Editing a nanobody against the antitoxin HigA

The target is HigA, the antitoxin component of a HigAB toxin-antitoxin module from Chitinophagaceae.

Target sequence: MEHITSKKMYHETMAEIEAIMAKGSANLTPEDDEKLDRLSEAVEIWEAKHYPMPMKPDFKTVIYHVMITNGFNQTQLSEELRISKAYLSGLLKGSKNPNLDIVKSLHNRFHLDGNMLLDCV

Starting nanobody binder, numbered sequentially along the chain: QVKLEESGGGSVQTGGSLRLTCAASGRTSSLKVMGWFRQAPGKEREFVSGINLKGGYTGYADSVKGRFTISRDNAKNTVDLQMNSLKPEDTAIYYCAAAVLYILYSDIGKYLYWGQGTQVTVSS

Modelled complex:
Amino acid sequence: MEHITSKKMYHETMAEIEAIMAKGSANLTPEDDEKLDRLSEAVEIWEAKHYPMPMKPDFKTVIYHVMITNGFNQTQLSEELRISKAYLSGLLKGSKNPNLDIVKSLHNRFHLDGNMLLDCV
Amino acid sequence: QVKLEESGGGSVQTGGSLRLTCAASGRTSSLKVMGWFRQAPGKEREFVSGINLKGGYTGYADSVKGRFTISRDNAKNTVDLQMNSLKPEDTAIYYCAAAVLYILYSDIGKYLYWGQGTQVTVSS
């Protein structure tokens, strides 16, 4: 079984999964089920390697997880959180500290556990 | 294919508790996220709670935070929603849903499998 080896391949694999799911669960063939299993496993392995959701995540790991699971690049995430791209970039580099507003935004917009977010700051 | 069945619905008075269970059967090893949604008469289906089946991380809508607890039992392929301090506003049909990808819990369009729903009624 081939593994996902690039971010481009990751997004292509995600698009393929979405195309299968668009058929609706009642219309999936056994071949569709097998393909979904294979592709979703490949995606899971790639995400675990590049964007683990650890038992004690740091703030940048949480941000990368949100971007990967929602298909956002940094520009799209900054727009979603209503913050500047420069501020988001600084958070990811560690040159800026998260504040309560961005913790609230992550919690409210993405329904992430508030206690987990507070443990990251 | 995956089949989801909800149970545990019913009628309680304000301040009461109910525990909903969603049982998954079939190709359950592919499931990554499970969630609960609800729909009150005349309203759109809304997110209640979700759980990551690998890491156990949970999410809640603001309206239920502190009152509802989602939990999982991977050995039984079940997800439970413990609902405490129930209010008349919690009256709805509660739906279990499951996704084959790690998704934003509230993204209703990314859930592939859905249960038939169970009625919860909270009287004043």
């Amino acid at each position: 079984m081939e593994h996902i080896t690039s971010k481009k391949m990751y997004h292509e694999t995600m698009a393929e999964i979405e195309a299968i799911m668009a058929k609706g669960s009642a219309n999936l063939t056994p071949e569709d089920d097998e393909k979904l299993d294979r592709l979703s496993e490949a995606v899971e392995i790639w995400e675990a390697k590049h964007y683990p959701m650890p038992m004690k995540p740091d703030f940048k790991t949480v941000i990368y997880h949100v971007m990967i699971t929602n298909g956002f690049n940094q520009t799209q995430l900054s727009e979603e959180l209503r913050i500047s791209k420069a501020y988001l970039s600084g958070l990811l580099k560690g040159s800026k500290n998260p504040n309560l507003d961005i913790v609230k935004s992550l919690h409210n917009r993405f329904h992430l556990d508030g206690n987990m977010l507070l443990d990251c700051v | 294919q995956v089949k989801l069945e909800e149970s545990g619905g019913g009628s309680v008075q304000t301040g009461g508790s109910l525990r909903l269970t969603c049982a998954a059967s079939g190709r359950t090893s592919s499931l990554k996220v499970m969630g609960w949604f609800r729909q009150a008469p005349g309203k759109e289906r809304e997110f209640v709670s979700g759980i990551n089946l690998k890491g156990g991380y949970t999410g809640y809508a603001d309206s239920v935070k502190g009152r509802f607890t989602i939990s999982r039992d991977n050995a039984k392929n079940t997800v439970d929603l413990q609902m405490n301090s129930l209010k008349p506003e919690d009256t709805a049909i509660y739906y279990c849903a499951a996704a084959v990808l790690y998704i934003l819990y509230s993204d209703i369009g990314k859930y592939l499998y859905w249960g038939q729903g169970t009625q919860v009624t909270v009287s004043s």

All structures and changes in binding described here are computed predictions, not measurements.

The first design combines p.Lys54Trp and p.Tyr57Trp in CDR2 with p.Ser106Met in CDR3. Binder Lys54 forms a salt bridge with target Glu44, binder Tyr57 rests on target Met53, and binder Ser106 has no stable partner. Swapped into the starting sequence, these edits are predicted to impair binding severely. The binder can no longer be placed reliably. Losing the charge pair may contribute, although the edits cannot be separated.

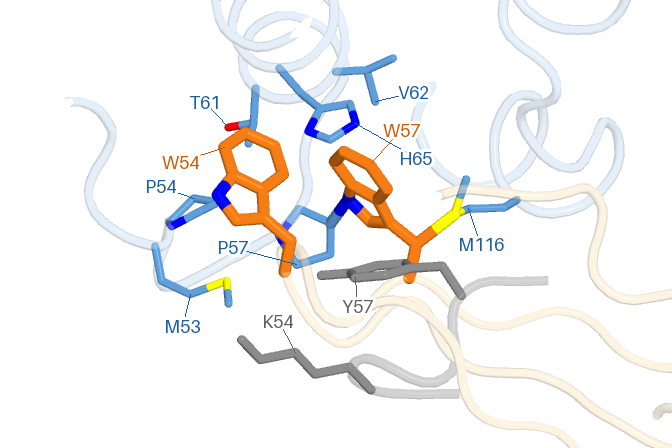
Binder edits p.Tyr57Trp and p.Lys54Trp with target Met53, Pro57 and His65; old side chains are gray, new ones orange and target residues blue. These views use one predicted model apiece and draw its polar contacts as dashes; the text goes by what most predictions agree on, which may be fewer bonds.

The next design pairs p.Thr58Lys with p.Tyr113Arg. Binder Thr58 grazes target His111, and binder Tyr113 lies against target Ser25. Once these edits are made, the predicted interaction is undermined. No dependable pose emerges, so the cause is unclear; flexible, charged side chains may simply suit these spots poorly.

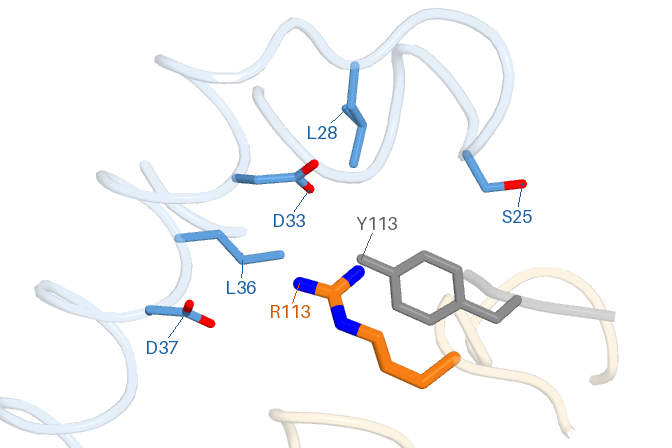
Binder edit p.Tyr113Arg with target Ser25, Leu28 and Asp33.

In the third design, p.Ser29His accompanies p.Thr58Tyr. Binder Ser29, in CDR1, makes no lasting contact, while binder Thr58 only brushes target His111. When these edits are applied, contact with the target is expected to strengthen. In a shifted pose, binder His29 hydrogen-bonds to target Asp37, and binder Tyr58 packs against target Thr61, Val62 and His65. Binder Tyr57 also gains a hydrogen bond to target Asp119. Both larger side chains plausibly help by reaching surface their predecessors could not. This design becomes the running best.

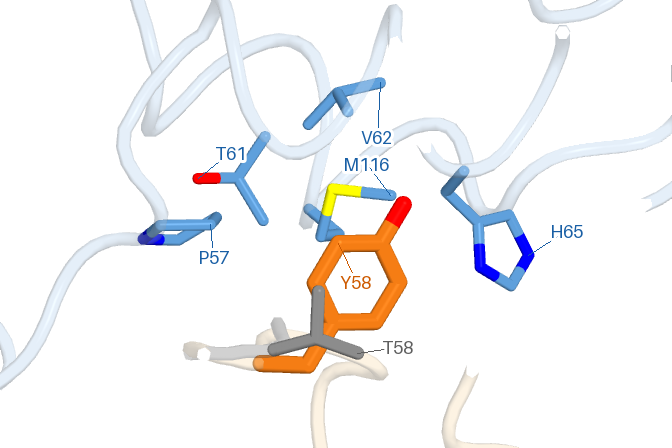
Binder edit p.Thr58Tyr with target Thr61, Val62 and His65.

The fourth design carries p.Gly55Ser, p.Gly56Leu and p.Tyr102Thr. The binder's two glycines sit lightly against target Met116, and its Tyr102 hydrogen-bonds to target Glu44 while packing on that residue and Met53. Against the running best, predicted binding is weaker. The pose moves, the glycine replacements find no steady partners, and binder Thr102 merely skims target Glu47 and His65. Binder Tyr58 also leaves target Thr61 and Val62. Threonine keeps a hydroxyl but probably lacks the reach of tyrosine.

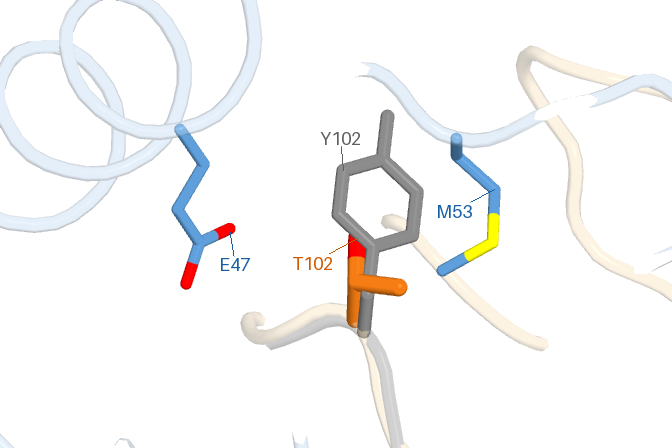
Binder edit p.Tyr102Thr with target Glu47 and Met53.

Next come p.Val100Thr and p.Leu112Phe, both in CDR3. Binder Val100 packs against target Leu36, and binder Leu112 against target Met21 and Ser25. Introduced into the running best, the pair sharply impairs predicted binding, leaving no trustworthy pose. Either a hydroxyl beside a hydrophobic residue or the added bulk of a ring could be responsible.

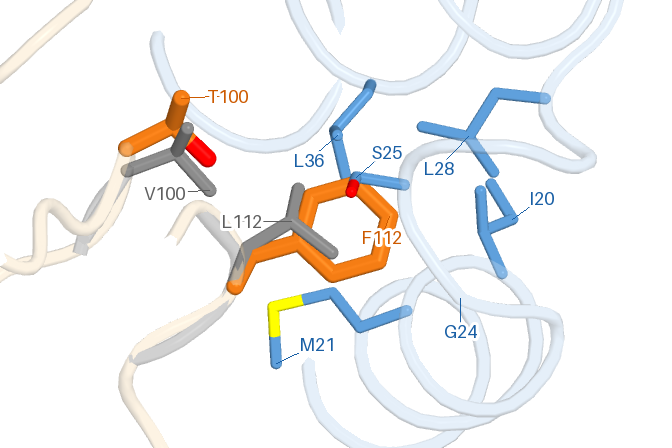
Binder edits p.Leu112Phe and p.Val100Thr, laid onto the earlier pose, with target Met21, Ser25 and Leu36.

The sixth design joins p.Ser30Thr to p.Val100Thr. Binder Ser30 just reaches target Asp37, and binder Val100 again starts against target Leu36. Once both edits are made, the modelled interaction is badly undermined, and the binder's position is uncertain. Suspicion falls on the edit shared with the previous design: threonine has valine's shape, but its hydroxyl is costly to bury against a leucine.

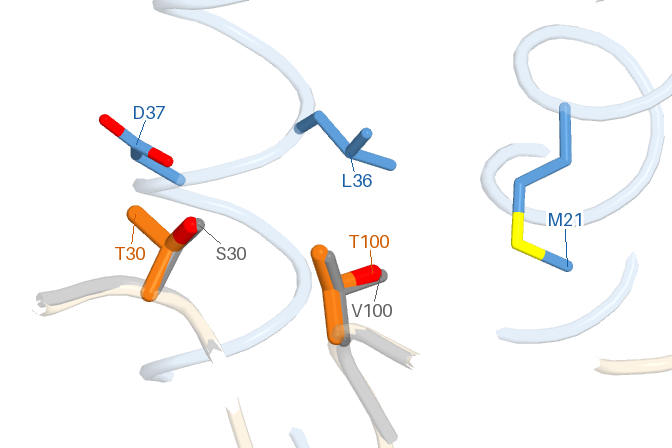
Binder edits p.Val100Thr and p.Ser30Thr, laid onto the earlier pose, with target Met21, Leu36 and Asp37.

The seventh design brings together p.Gly55Tyr, p.Ile103Val and p.Leu112Phe. Binder Gly55 grazes target Asp113 and Met116, binder Ile103 grazes target Met55, and binder Leu112 covers target Met21 and Ser25. When these edits are applied, predicted contact with the target strengthens. The binder repositions, setting its Tyr55 against target His65 and Thr69, while its Val103 only brushes target Asn70 and Gly71. Binder Phe112 spreads over target Met21, Gly24, Ser25, Leu28 and Leu36, a largely nonpolar patch suited to a broad ring. Binder Arg27 gains a salt bridge to target Asp33, and binder Asn52 bonds to the backbone of target Thr69. The added aromatic packing is a likely benefit, and the result further implicates p.Val100Thr in the fifth design. All three edits enter the running best.

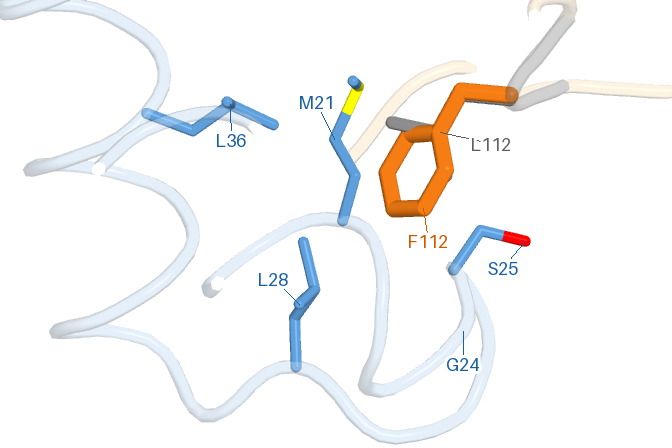
Binder edit p.Leu112Phe with target Met21, Gly24, Ser25, Leu28 and Leu36.

The eighth design makes p.Arg27His, p.Ser30Thr and p.Tyr102Lys. Binder Arg27 forms salt bridges with target Asp33 and Asp37, and binder Ser30 skims target Asp37 and Ser40. Binder Tyr102 hydrogen-bonds to target Glu44 and packs on it, Ile68 and Thr69. Compared with the running best, predicted binding is much weaker. Binder His27 hydrogen-bonds to target Asp37 but forms no salt bridge, and binder Thr30 packs on the same aspartate. Binder Lys102 scarcely reaches target Glu47 and His111. The lost charge pairs and aromatic packing probably outweigh any gain.

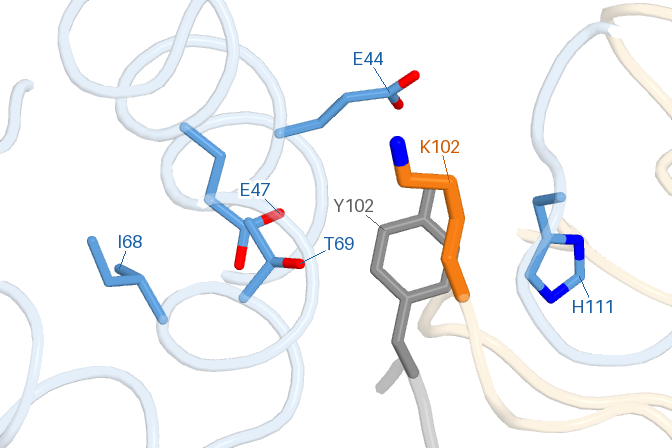
Binder edit p.Tyr102Lys with target Glu44, Glu47, Ile68, Thr69 and His111.

The ninth design combines p.Tyr57Leu and p.Tyr58Asp. Binder Tyr57 hydrogen-bonds to target His65 and packs against it, Thr69, Asn70 and Leu112; binder Tyr58 both bonds to and rests on target His111. Swapped into the running best, these edits impair modelled binding. Neither replacement keeps a steady contact. Tyrosine offers a flat face and a hydrogen-bonding tip together, a combination that seems to suit these histidines.

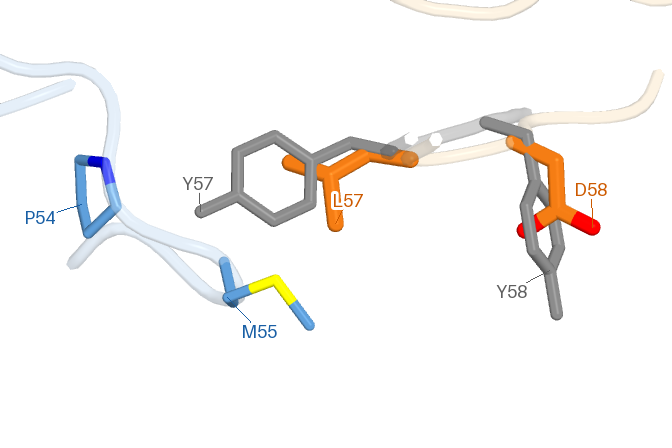
Binder edits p.Tyr57Leu and p.Tyr58Asp with target Pro54 and Met55.

The tenth design pairs p.Arg27Thr with p.Ser30His. Binder Arg27 bridges target Asp33 and Asp37, with binder Ser30 lightly touching target Asp37 and Ser40. Once these edits are made, the predicted interaction is greatly undermined, and no reliable pose remains. As in the eighth design, removing a positive charge from this acidic surface is a plausible cause, though histidine could also crowd position 30.

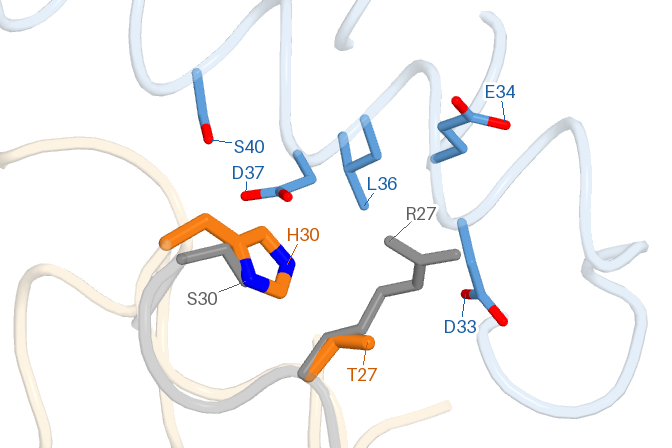
Binder edits p.Ser30His and p.Arg27Thr with target Asp33, Asp37 and Ser40.

Next are p.Leu104Ile and p.Tyr105Phe. Binder Leu104 packs on target Phe72, while binder Tyr105 lies against target Asn70 and hydrogen-bonds to it. When these edits are applied, contact with the target is expected to weaken. Binder Ile104 keeps the packing and adds a backbone hydrogen bond to target Asn70, but binder Phe105 loses steady contact. The missing hydroxyl is the likelier cause, since it could hold the ring against the asparagine.

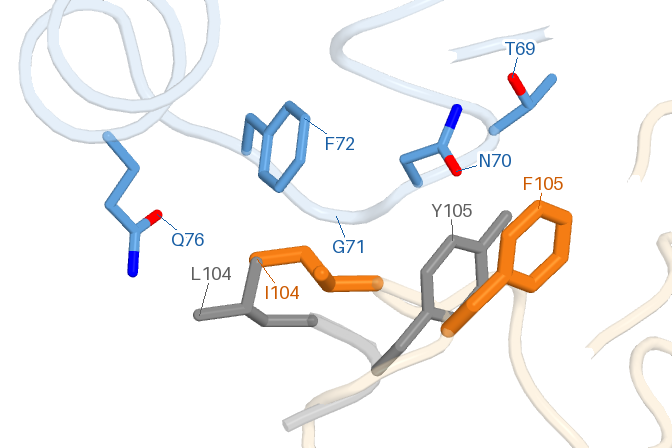
Binder edits p.Leu104Ile and p.Tyr105Phe with target Asn70 and Phe72.

The twelfth design carries p.Tyr102Ile and p.Val103Ile. Binder Tyr102 bonds to target Glu44 and packs on it, Ile68 and Thr69; binder Val103 brushes target Asn70 and Gly71. Relative to the running best, predicted binding is far weaker. Binder Ile102 only grazes target Glu47, binder Ile103 has no stable partner, and binder Arg27 loses its salt bridge to target Asp33. Like threonine and lysine, isoleucine appears unable to supply tyrosine's combination of reach, ring and hydroxyl.

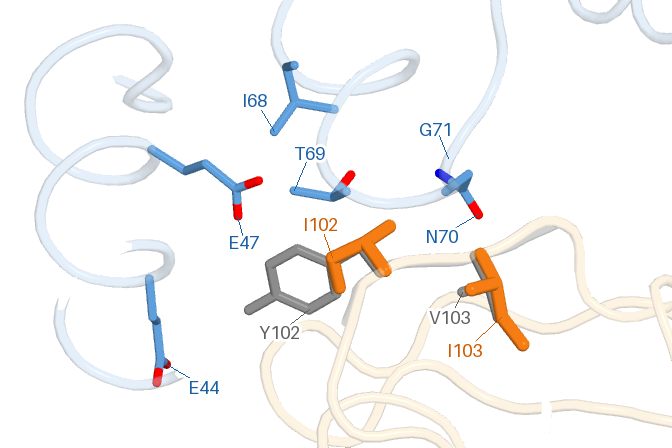
Binder edits p.Tyr102Ile and p.Val103Ile with target Glu44, Glu47, Ile68 and Thr69.

The thirteenth design makes p.Tyr55Pro and p.Tyr58Asn. Binder Tyr55 rests on target His65 and Thr69, and binder Tyr58 packs and hydrogen-bonds with target His111. Placed in the running best, the edits strongly impair predicted binding. Binder Pro55 makes no lasting contact, binder Asn58 hardly reaches target His111, and the salt bridge from binder Arg27 to target Asp33 disappears. Lost ring surface probably matters, and proline may also distort CDR2.

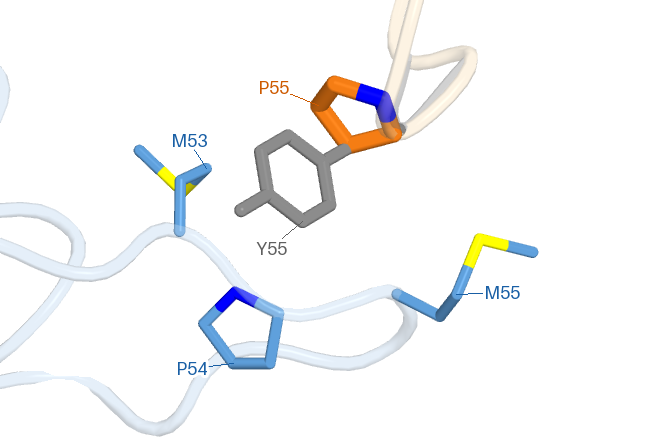
Binder edit p.Tyr55Pro with target Met53, Pro54 and Met55.

The fourteenth design combines p.Val100Tyr and p.Phe112Gln. Binder Val100 lightly touches target Ile17, Met21, Leu36 and Ser40, and binder Phe112 covers the adjoining patch around target Met21, Leu28 and Leu36. Once these edits are made, the modelled interaction is severely undermined, with no convincing placement of the binder. Tyrosine may be too large for valine's space, and glutamine too polar for the patch.

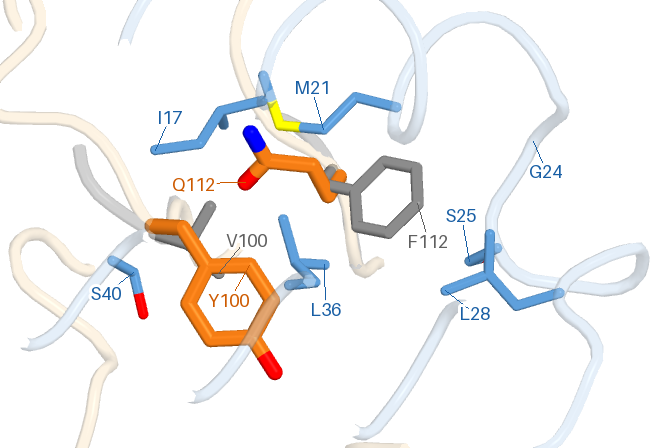
Binder edits p.Phe112Gln and p.Val100Tyr, laid onto the earlier pose, with target Ile17, Met21, Leu28 and Leu36.

The fifteenth design pairs p.Val100Thr with p.Leu104Asn. Binder Val100 sits at the edge of the nonpolar patch near target Leu36, and binder Leu104 lies on target Phe72. When these edits are applied, predicted contact with the target weakens greatly. Binder Thr100 still makes only glancing contacts, while binder Asn104 trades target Phe72 for hydrogen bonds to Thr69 and Asn70. The pose shifts, separating binder Tyr55 from target His65 and Thr69. The new polar bonds apparently cannot repay the loss of nonpolar contact.

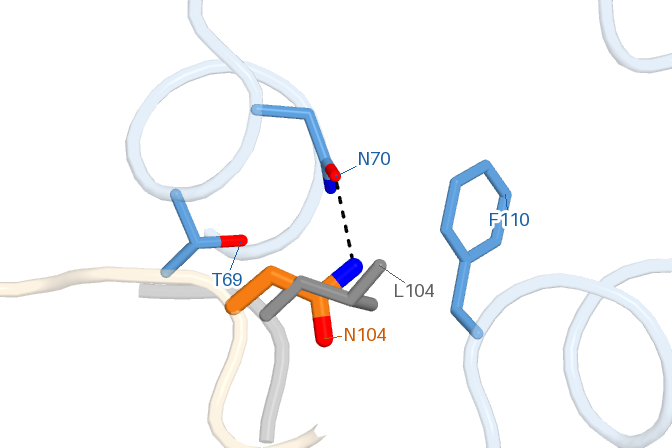
Binder edit p.Leu104Asn with target Thr69, Asn70 and Phe110.

The sixteenth design carries p.Ser30Val, p.Lys32Ile and p.Tyr58Leu. Binder Ser30 skims target Asp37 and Ser40, binder Lys32 bonds to the backbone of target Ser40 and packs on Glu44, and binder Tyr58 engages target His111. Against the running best, predicted binding is much weaker, and the pose is unresolved. Each edit removes a hydrogen-bonding group facing polar residues, so any could contribute.

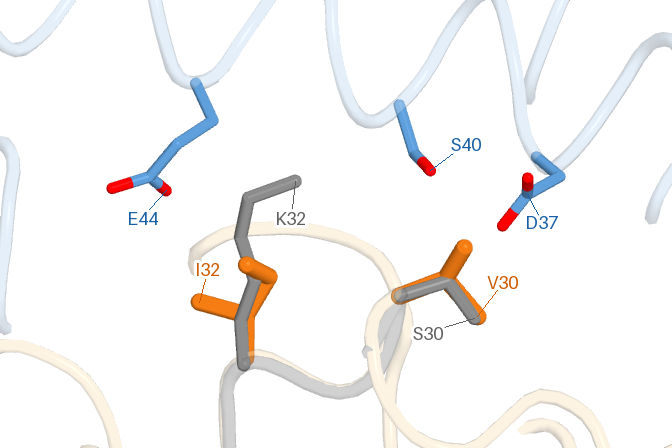
Binder edits p.Lys32Ile and p.Ser30Val, laid onto the earlier pose, with target Asp37, Ser40 and Glu44.

The seventeenth design joins p.Ser30Thr to p.Gly59Leu. Binder Ser30 grazes target Asp37 and Ser40, while binder Gly59 has no steady partner. Swapped into the running best, these edits greatly boost predicted binding. Binder Thr30 packs on target Asp37, and binder Leu59 just reaches target Glu80 and Arg109. Threonine adds a methyl while keeping the hydroxyl, and leucine might stiffen CDR2, but these modest contacts do not fully explain the gain. Both edits are kept, suggesting that the earlier designs containing p.Ser30Thr suffered from their other edits.

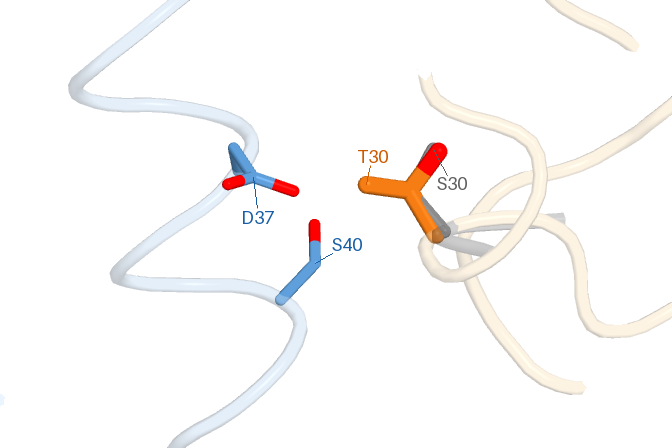
Binder edit p.Ser30Thr with target Asp37 and Ser40.

This design is the best overall, with a confidently modelled interface and much stronger predicted binding than the start. It carries p.Ser29His, p.Ser30Thr, p.Gly55Tyr, p.Thr58Tyr, p.Gly59Leu, p.Ile103Val and p.Leu112Phe.

Final binder sequence: QVKLEESGGGSVQTGGSLRLTCAASGRTHTLKVMGWFRQAPGKEREFVSGINLKYGYYLYADSVKGRFTISRDNAKNTVDLQMNSLKPEDTAIYYCAAAVLYVLYSDIGKYFYWGQGTQVTVSS

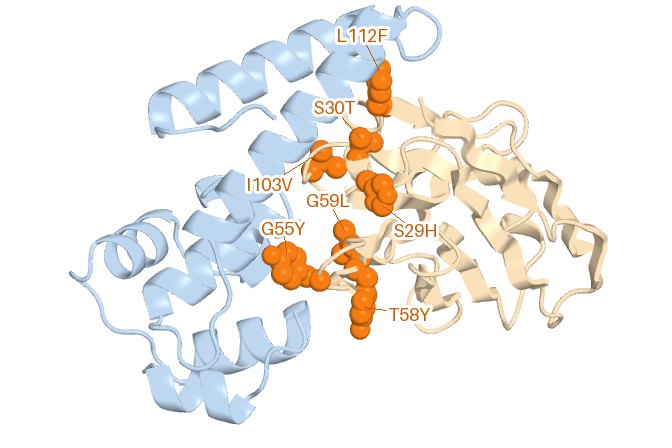
The whole final complex, with the target pale blue, the binder pale orange and side chains that differ from the start as orange spheres.

The predictions favor positive and hydrogen-bonding side chains along the target's acidic stretch: binder Arg27 against target Asp33 and Asp37, binder Thr30 beside target Asp37, and binder Lys32, Lys54 and Tyr102 around target Glu44. Nonpolar side chains suit the hydrophobic surfaces, with binder Phe112 over target Met21, Leu28 and Leu36, a compact Val100 next to it, binder Leu101 on target Met14 and Ile17, and binder Leu104 on target Phe72. Tyrosines at binder positions 55, 57, 58 and 105 suit the surface formed by target His65, Thr69, Asn70 and His111.

The predictions disfavor removing those charges, replacing the tyrosines or even dropping the hydroxyl at binder position 105, and putting polar groups at binder positions 100, 104 or 112. Because every design changes several residues at once, these preferences are inferences, best supported where they recur, as with binder Arg27, Tyr58, Val100 and Tyr102.